# Fitting a helical minibinder to a YHS domain protein

This site asks a binder to cover cysteines and leucines while also accommodating the arginines and acidic side chains right beside them. Nonpolar surface favors close packing, but a charged group that loses its water needs a polar partner in return. The target is a YHS domain-containing protein from a Thermoleophilaceae bacterium, and the binder has 73 residues, with two helices and their connecting loop facing the site.

Target sequence: MNGALCPTCRCSLVRLGVPHAEAASVLHAGEQFYFCCQGCADLFAHKPESCLAEIRDWIVCPTCLAEKPMGLAVSIEHGGQEVWFCRCPGCVEEFRARPDELIERMNR

Starting binder: SPARKREIRRMMRAGAARFARLARRLEELKRLLLRSGILSPADVEEQISDTYRRLKRAHEIYMAVLREALRNA

The predicted pose of the binder on its target:
């Protein structure tokens, strides 16, 4: 689930149609971060820790691609991992019907 | 320096084009989510609007940073 969210604007990269291969990226403290555009990458480079603090407990729902703080989200266990969703009832059910497809979409 | 000013202006134009493209992508996704029926129309509107506001805020901040850089170049 790392890399699903632009650290600067907190927008889902898949929601914006930005695959990792086309995404702007920055290496920070040994970790690669991905952005919706170069502008967000440039802003991140100025204040990386501020951006990271703002996304710390945010998730992207694999079904509807909504961006949510964890307090407004729910999770299930899948394949030994916690998977987080918006609270819409249909999103968990849709994920359970085709989990591999939705996981692959999130990792593109 | 004139070369730096030209570079900053190019970055501003590219940034505006990228924002417009990403905003159009959000409108397309909104239509797809409405057709899917997984979410109520109110939920779709709220989620897409939330994403758009964050995208627009980041764009506005970037433009402000570039305008300041242009003044100082």
């Amino acid at each position: 689930m790392n890399g699903a969210l632009c650290p600067t604007c907190r927008c889902s990269l898949v929601r914006l149609g930005v695959p990792h291969a086309e995404a702007a990226s920055v290496l920070h403290a040994g970790e690669q971060f991905y952005f919706c555009c170069q502008g967000c990458a440039d802003l991140f480079a100025h204040k990386p820790e501020s951006c990271l603090a703002e996304i710390r407990d945010w998730i992207v729902c694999p079904t509807c691609l909504a961006e949510k703080p964890m307090g407004l989200a729910v999770s299930i266990e899948h394949g030994g991992q916690e998977v987080w969703f918006c609270r819409c009832p249909g999103c968990v059910e849709e994920f359970r019907a085709r989990p591999d497809e939705l996981i692959e979409r999130m990792n593109r | 320096s004139p070369a730096r000013k030209r570079e900053i202006r190019r970055m501003m134009r590219a940034g505006a084009a990228r924002f417009a493209r990403l905003a159009r992508r959000l409108e397309e996704l909104k239509r797809l989510l409405l057709r899917s029926g997984i979410l109520s129309p109110a939920d779709v509107e709220e989620q897409i609007s939330d994403t758009y506001r964050r995208l627009k805020r980041a764009h506005e901040i970037y433009m402000a940073v570039l305008r300041e850089a242009l003044r100082n170049a």

All structures and binding effects here are computed predictions, not measurements. Each trial makes a swap in the reference, meaning the best design so far. Target residues are labelled as such, and all others belong to the binder.

## Helix 2 beside target R10 and E67

Trial 1 is R54->I, which likely loses to the reference by a wide margin. R54 forms a salt bridge with target E67, hydrogen-bonds to the backbone of target R10 despite their like charges, and packs against target C9, R10 and W58. Isoleucine holds no steady contact, and the binder adopts a different pose. A nonpolar, beta-branched side chain may fit this charged patch poorly, though the changed pose makes the cause hard to isolate. R54 stays.

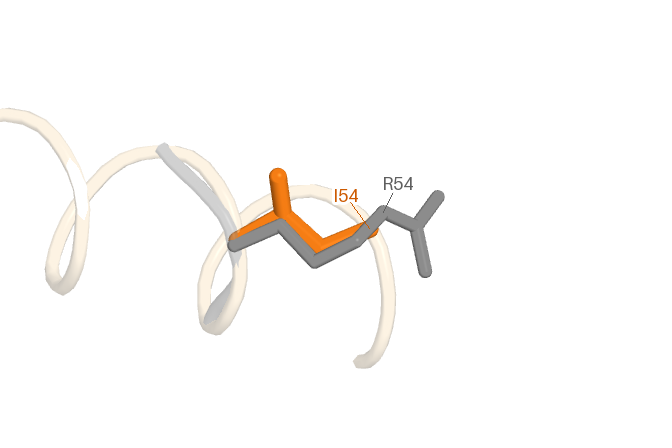
R54->I with the old binder laid onto the new pose and no target residue near enough to draw; close-ups show the old side chain in gray, the new in orange and target residues in blue. These views use one predicted model apiece and draw its polar contacts as dashes; some don't hold up in repeat predictions, and the text doesn't count them.

## Along helix 1

Trial 2 is L29->Q, and predicted affinity goes up. Both side chains pack against target R15, but an amide is plausibly a better neighbor for a charged group than leucine is. Elsewhere, R25 gains a hydrogen bond to the backbone of target G17, while L22 loses its packing on target L16 and R54 its packing on target C9. The benefit could therefore be partly indirect. Q29 is carried forward in the new reference.

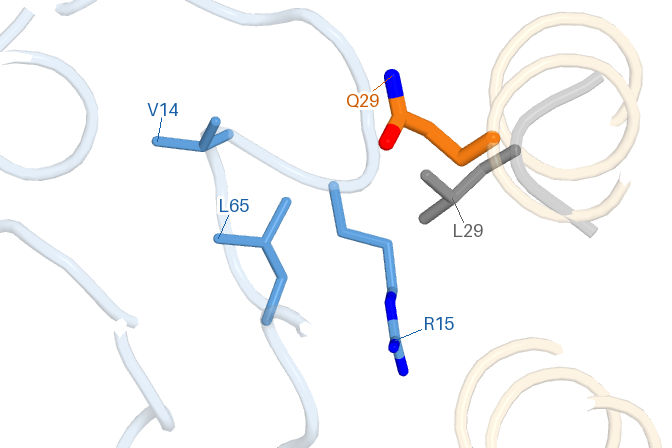
L29->Q beside target V14, R15 and L65.

With L32->E in trial 3, binding is expected to stay level. Neither residue makes steady contact with the target, so the added charge apparently has little to act on. The reference keeps L32.

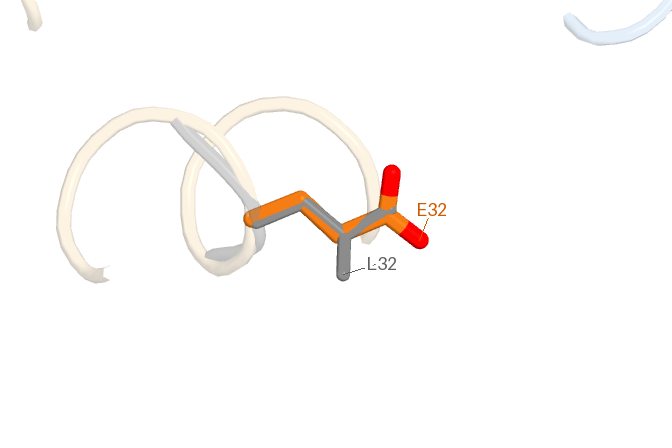
L32->E, with no target residue close enough to draw.

When R18->K is applied in trial 4, the modelled interaction strengthens. In the reference, arginine only grazes target C37, Q38 and G39, whereas lysine packs against target C37. The charge is unchanged, which suggests that the slimmer side chain settles more easily against the cysteine. K18 joins Q29 in the reference.

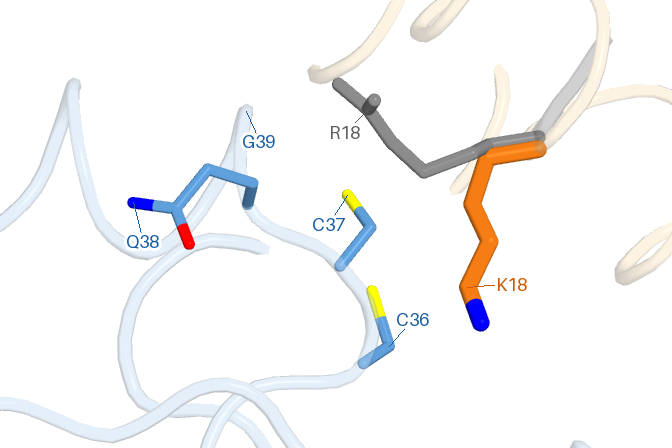
R18->K with target C36, C37, Q38 and G39.

## Around target R15 and out toward target D42

Trial 5, T51->E, likely loses heavily on binding. T51 packs against target C11, R15 and E67 and hydrogen-bonds to both charged residues. The variant yields no reliable pose, so its contacts cannot be read. Glutamate might seem a natural partner for the arginine, but it probably crowds this spot and brings negative charge up against target E67. T51 stays.

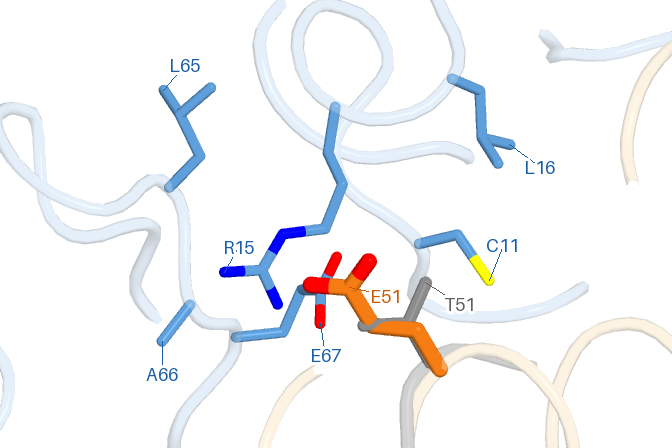
T51->E laid onto the earlier design's pose, among target C11, R15, L16, L65, A66 and E67.

In trial 6, predicted affinity for M11->H stays about the same. Methionine just brushes target D42, and histidine makes no lasting contact. There seems to be little to lose at this edge of the interface, and M11 is retained.

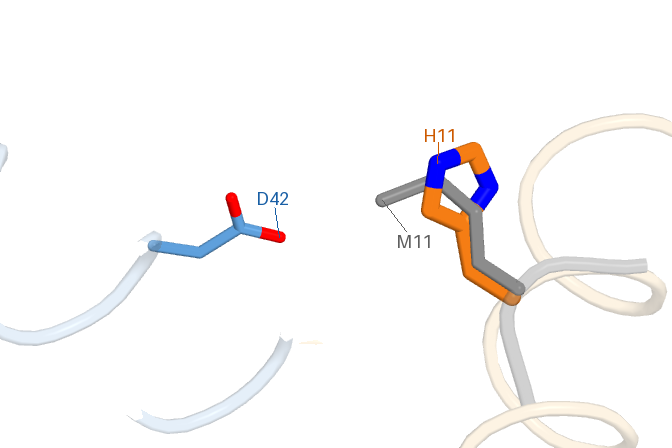
M11->H near target D42.

After L26->N in trial 7, expected binding is level with the reference. Leucine packs against target R15 and L16, which the more polar asparagine only skims, and I38 loses its contact with target T63. The contacts do not explain why reduced packing costs so little. L26 remains.

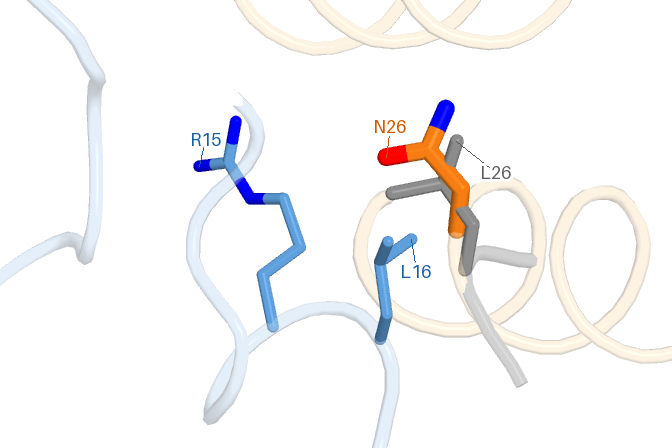
L26->N beside target R15 and L16.

Trial 8 applies I48->V, and the predicted hold on the target should persist unchanged. Valine is a carbon shorter, so packing against target R15 dwindles to a light touch. Other binder residues still surround that arginine, which may make this contact dispensable. The reference keeps I48.

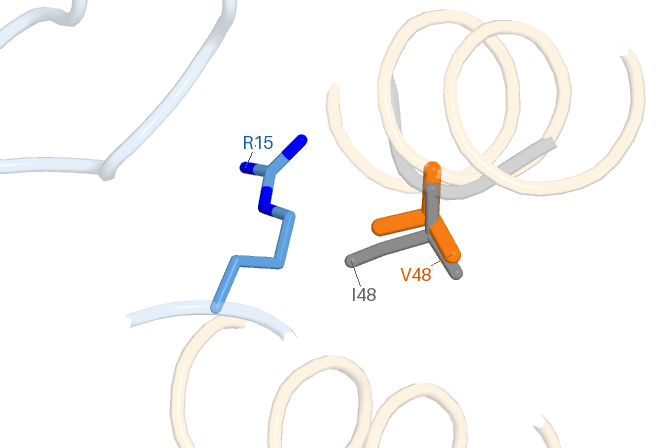
I48->V next to target R15.

## Polar contacts across the helices and loop

Trial 9, R54->D, likely ties with the reference. The salt bridge to target E67, the backbone hydrogen bond to target R10 and the packing on target R10 and W58 all go. Aspartate instead forms a salt bridge with target R10, while the binder's R53 comes close to that same positive charge. With both signs on offer here, one ion pair may substitute for another. R54 is kept.

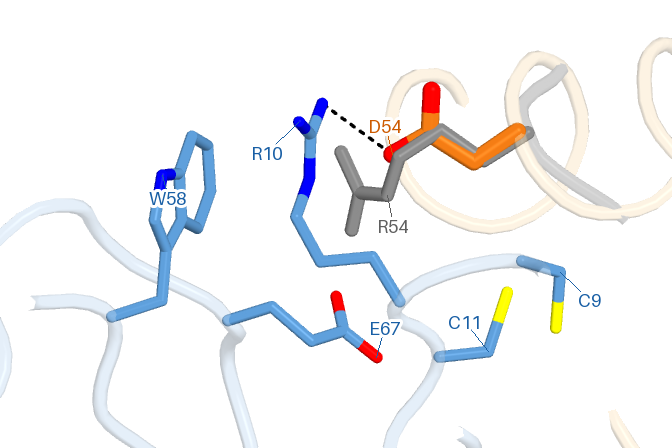
R54->D with target C9, R10, C11, W58 and E67.

Predicted affinity holds steady with I38->T in trial 10. In the loop, isoleucine packs against target T63, G90, C91 and E94. Threonine gives up that packing but hydrogen-bonds to target E94, plausibly an even trade on a partly polar surface. I38 stays.

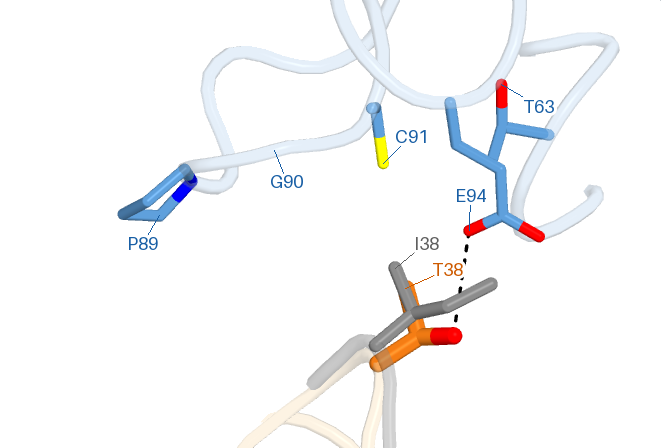
I38->T with target T63, P89, G90, C91 and E94.

With M11->Q in trial 11, binding is expected to match the reference. Glutamine could donate a hydrogen bond to target D42, but like methionine it only grazes that residue. Together with the histidine result, this suggests position 11 is too peripheral to matter much, and it is left as methionine.

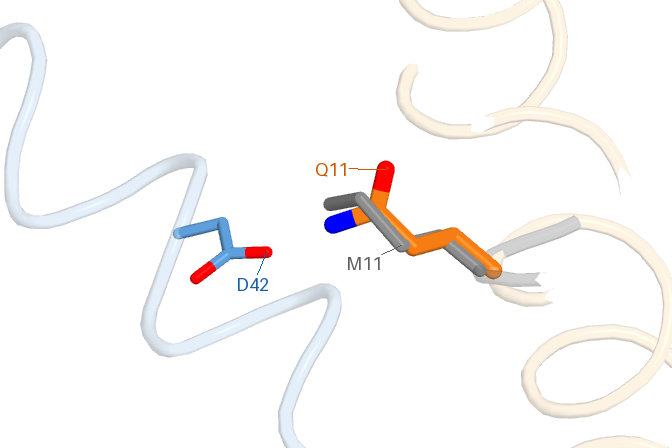
M11->Q near target D42.

Trial 12 applies Q29->N, and the modelled interaction should be about as strong as before. The shorter amide still packs against target R15 and adds a hydrogen bond to it, while I38 loses contact with target T63. Either amide appears to suit this position, and the new hydrogen bond brings no net predicted gain. Q29 remains.

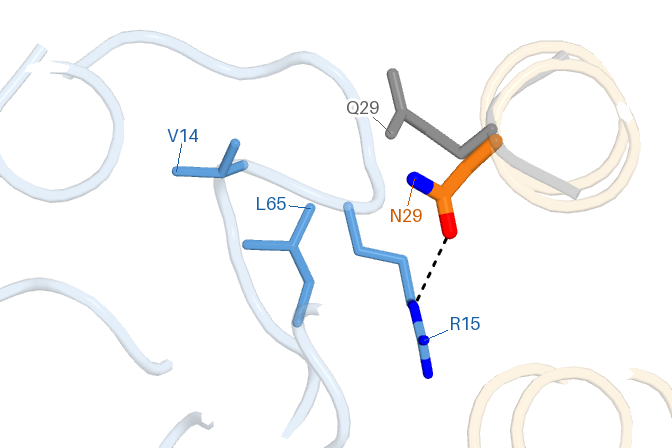
Q29->N beside target V14, R15 and L65.

Trial 13, R54->M, is a likely tie on binding. Methionine cannot make the arginine's salt bridge or hydrogen bond, but it packs against target R10, C11 and E67. Being nonpolar therefore cannot by itself explain the isoleucine result, and a flexible, unbranched chain may simply fit better. The reference is unchanged.

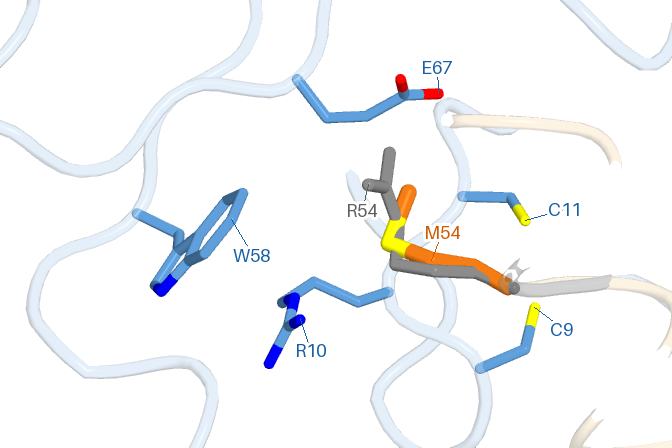
R54->M with target C9, R10, C11, W58 and E67.

## The patch from target C9 to V18

In trial 14, predicted affinity for L55->W goes down. Tryptophan packs against target L16, as leucine does. Meanwhile L22 picks up target V18 and I38 loses target T63, a loss also seen in several ties. The contacts offer no clear cause, though the bulky ring may disturb how the helices sit. L55 stays.

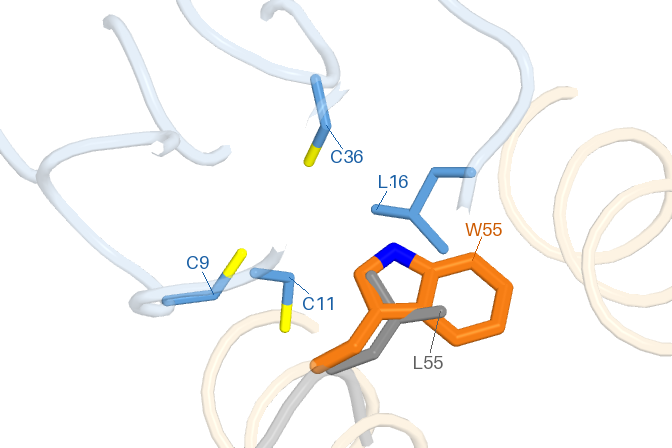
L55->W among target C9, C11, L16 and C36.

With R25->F in trial 15, expected binding stays level. In the current reference, R25 packs against target L16 and G17, hydrogen-bonds to that glycine's backbone and forms a salt bridge with target E22. Phenylalanine drops the polar interactions and packs against target R15, L16 and G17. The ring's broader packing may make up the difference. R25 is retained.

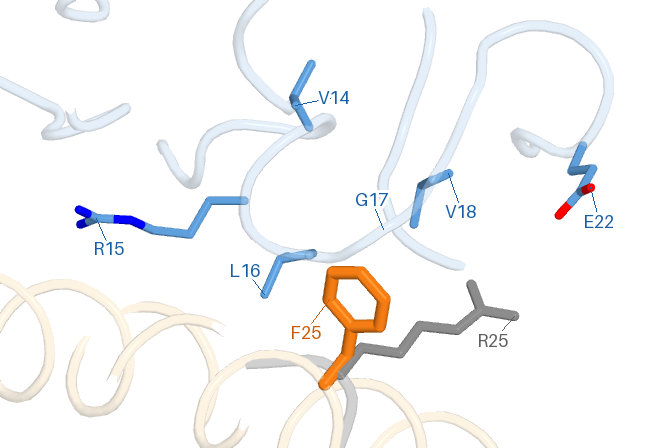
R25->F with target V14, R15, L16, G17, V18 and E22.

Under R25->K in trial 16, the predicted interaction should again be unchanged. Lysine keeps only the packing on target L16, losing the contacts with target G17 and E22. Since it ties without any added packing, the arginine's polar bonds probably contribute little on balance. Target L16 is the partner that arginine, phenylalanine and lysine share. R25 stays.

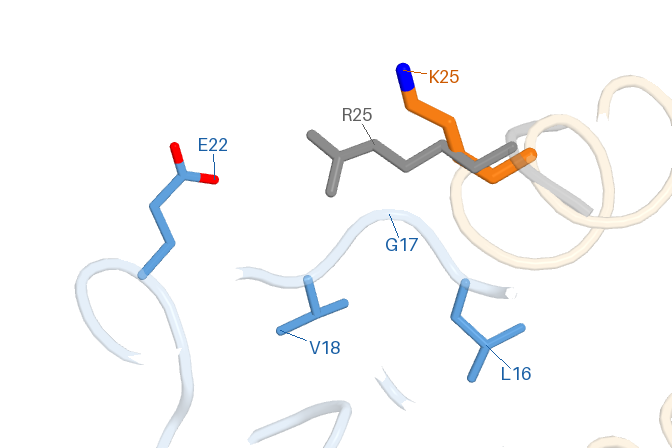
R25->K with target L16, G17, V18 and E22.

Trial 17, L22->M, likely draws with the reference. Leucine packs against target C36, and the longer methionine also reaches target L16, V18 and C37. However, L26 loses target L16 and I38 loses target T63, so the packing may be redistributed more than improved. L22 is kept.

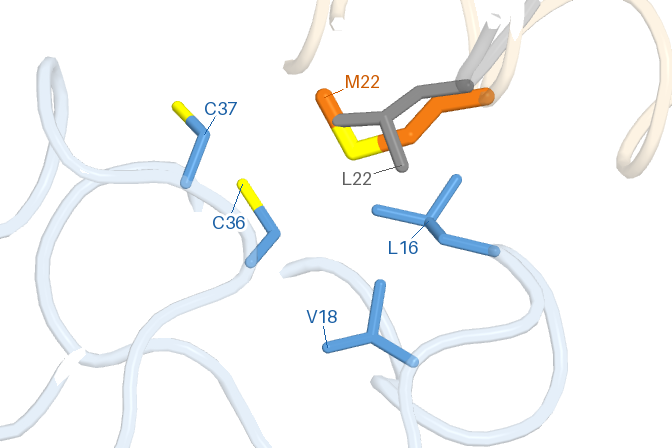
L22->M among target L16, V18, C36 and C37.

In trial 18, predicted affinity for R54->N stays about the same. Asparagine loses the arginine's salt bridge, hydrogen bond and packing, and only brushes target C9, R10 and C11. Evidently none of those interactions is essential in this reference. That leaves shape as a possible explanation for isoleucine, the only beta-branched residue tried here, although it was also the only one tested on the starting binder. R54 remains.

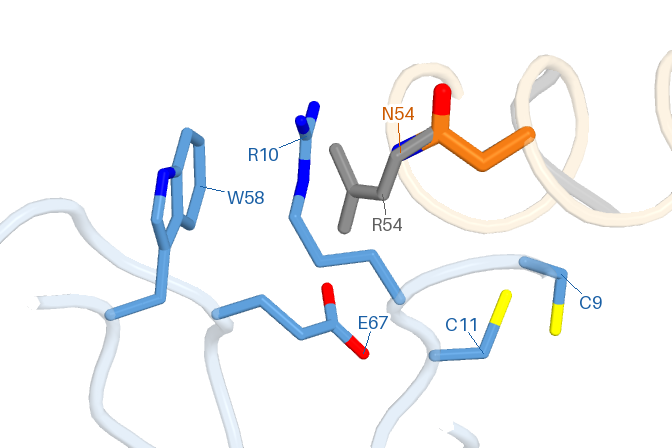
R54->N with target C9, R10, C11, W58 and E67.

## The whole interface

The best design overall carries R18->K/L29->Q. It is predicted to bind far better than the starting binder, and its interface is modelled with confidence.

Final binder: SPARKREIRRMMRAGAAKFARLARRLEEQKRLLLRSGILSPADVEEQISDTYRRLKRAHEIYMAVLREALRNA

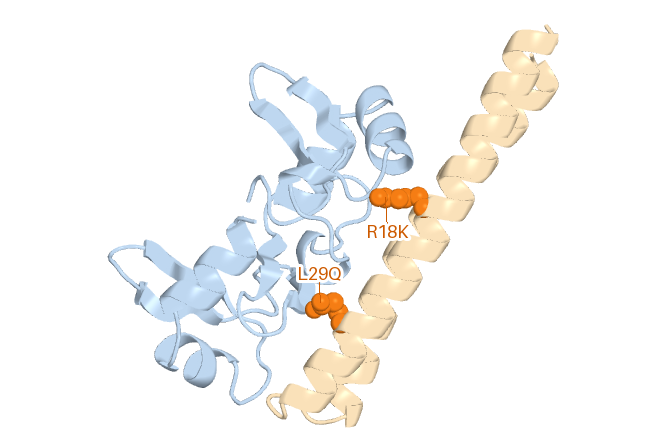
The final complex, with the target in pale blue, the binder in pale orange and the side chains changed by R18->K/L29->Q as orange spheres.

The predicted interface centers on target R15 and L16. At binder position 51, between target R15 and E67, the predictions favor a small, neutral threonine that hydrogen-bonds to both. Position 29 favors an amide over leucine beside target R15, with glutamine and asparagine doing about equally well. Position 55 favors leucine over a bulky ring against target L16, and farther along the site, position 18 favors lysine over arginine against target C37.

Several other contacts go untested, so their weight is unknown. Q47 hydrogen-bonds to target R15, L33 and L39 cover target C64, and A58 rests on target C9. I61 and Y62 pack against target L43, with the tyrosine also hydrogen-bonding to target D42.

The predictions allow more freedom at positions 11, 22, 25, 26, 32, 38 and 48, where every swap tried is roughly neutral. Position 54 accepts arginine, aspartate, methionine or asparagine, so a visible salt bridge need not be an important one. What they argue against is glutamate at 51, tryptophan at 55 and, at least in the starting binder, isoleucine at 54.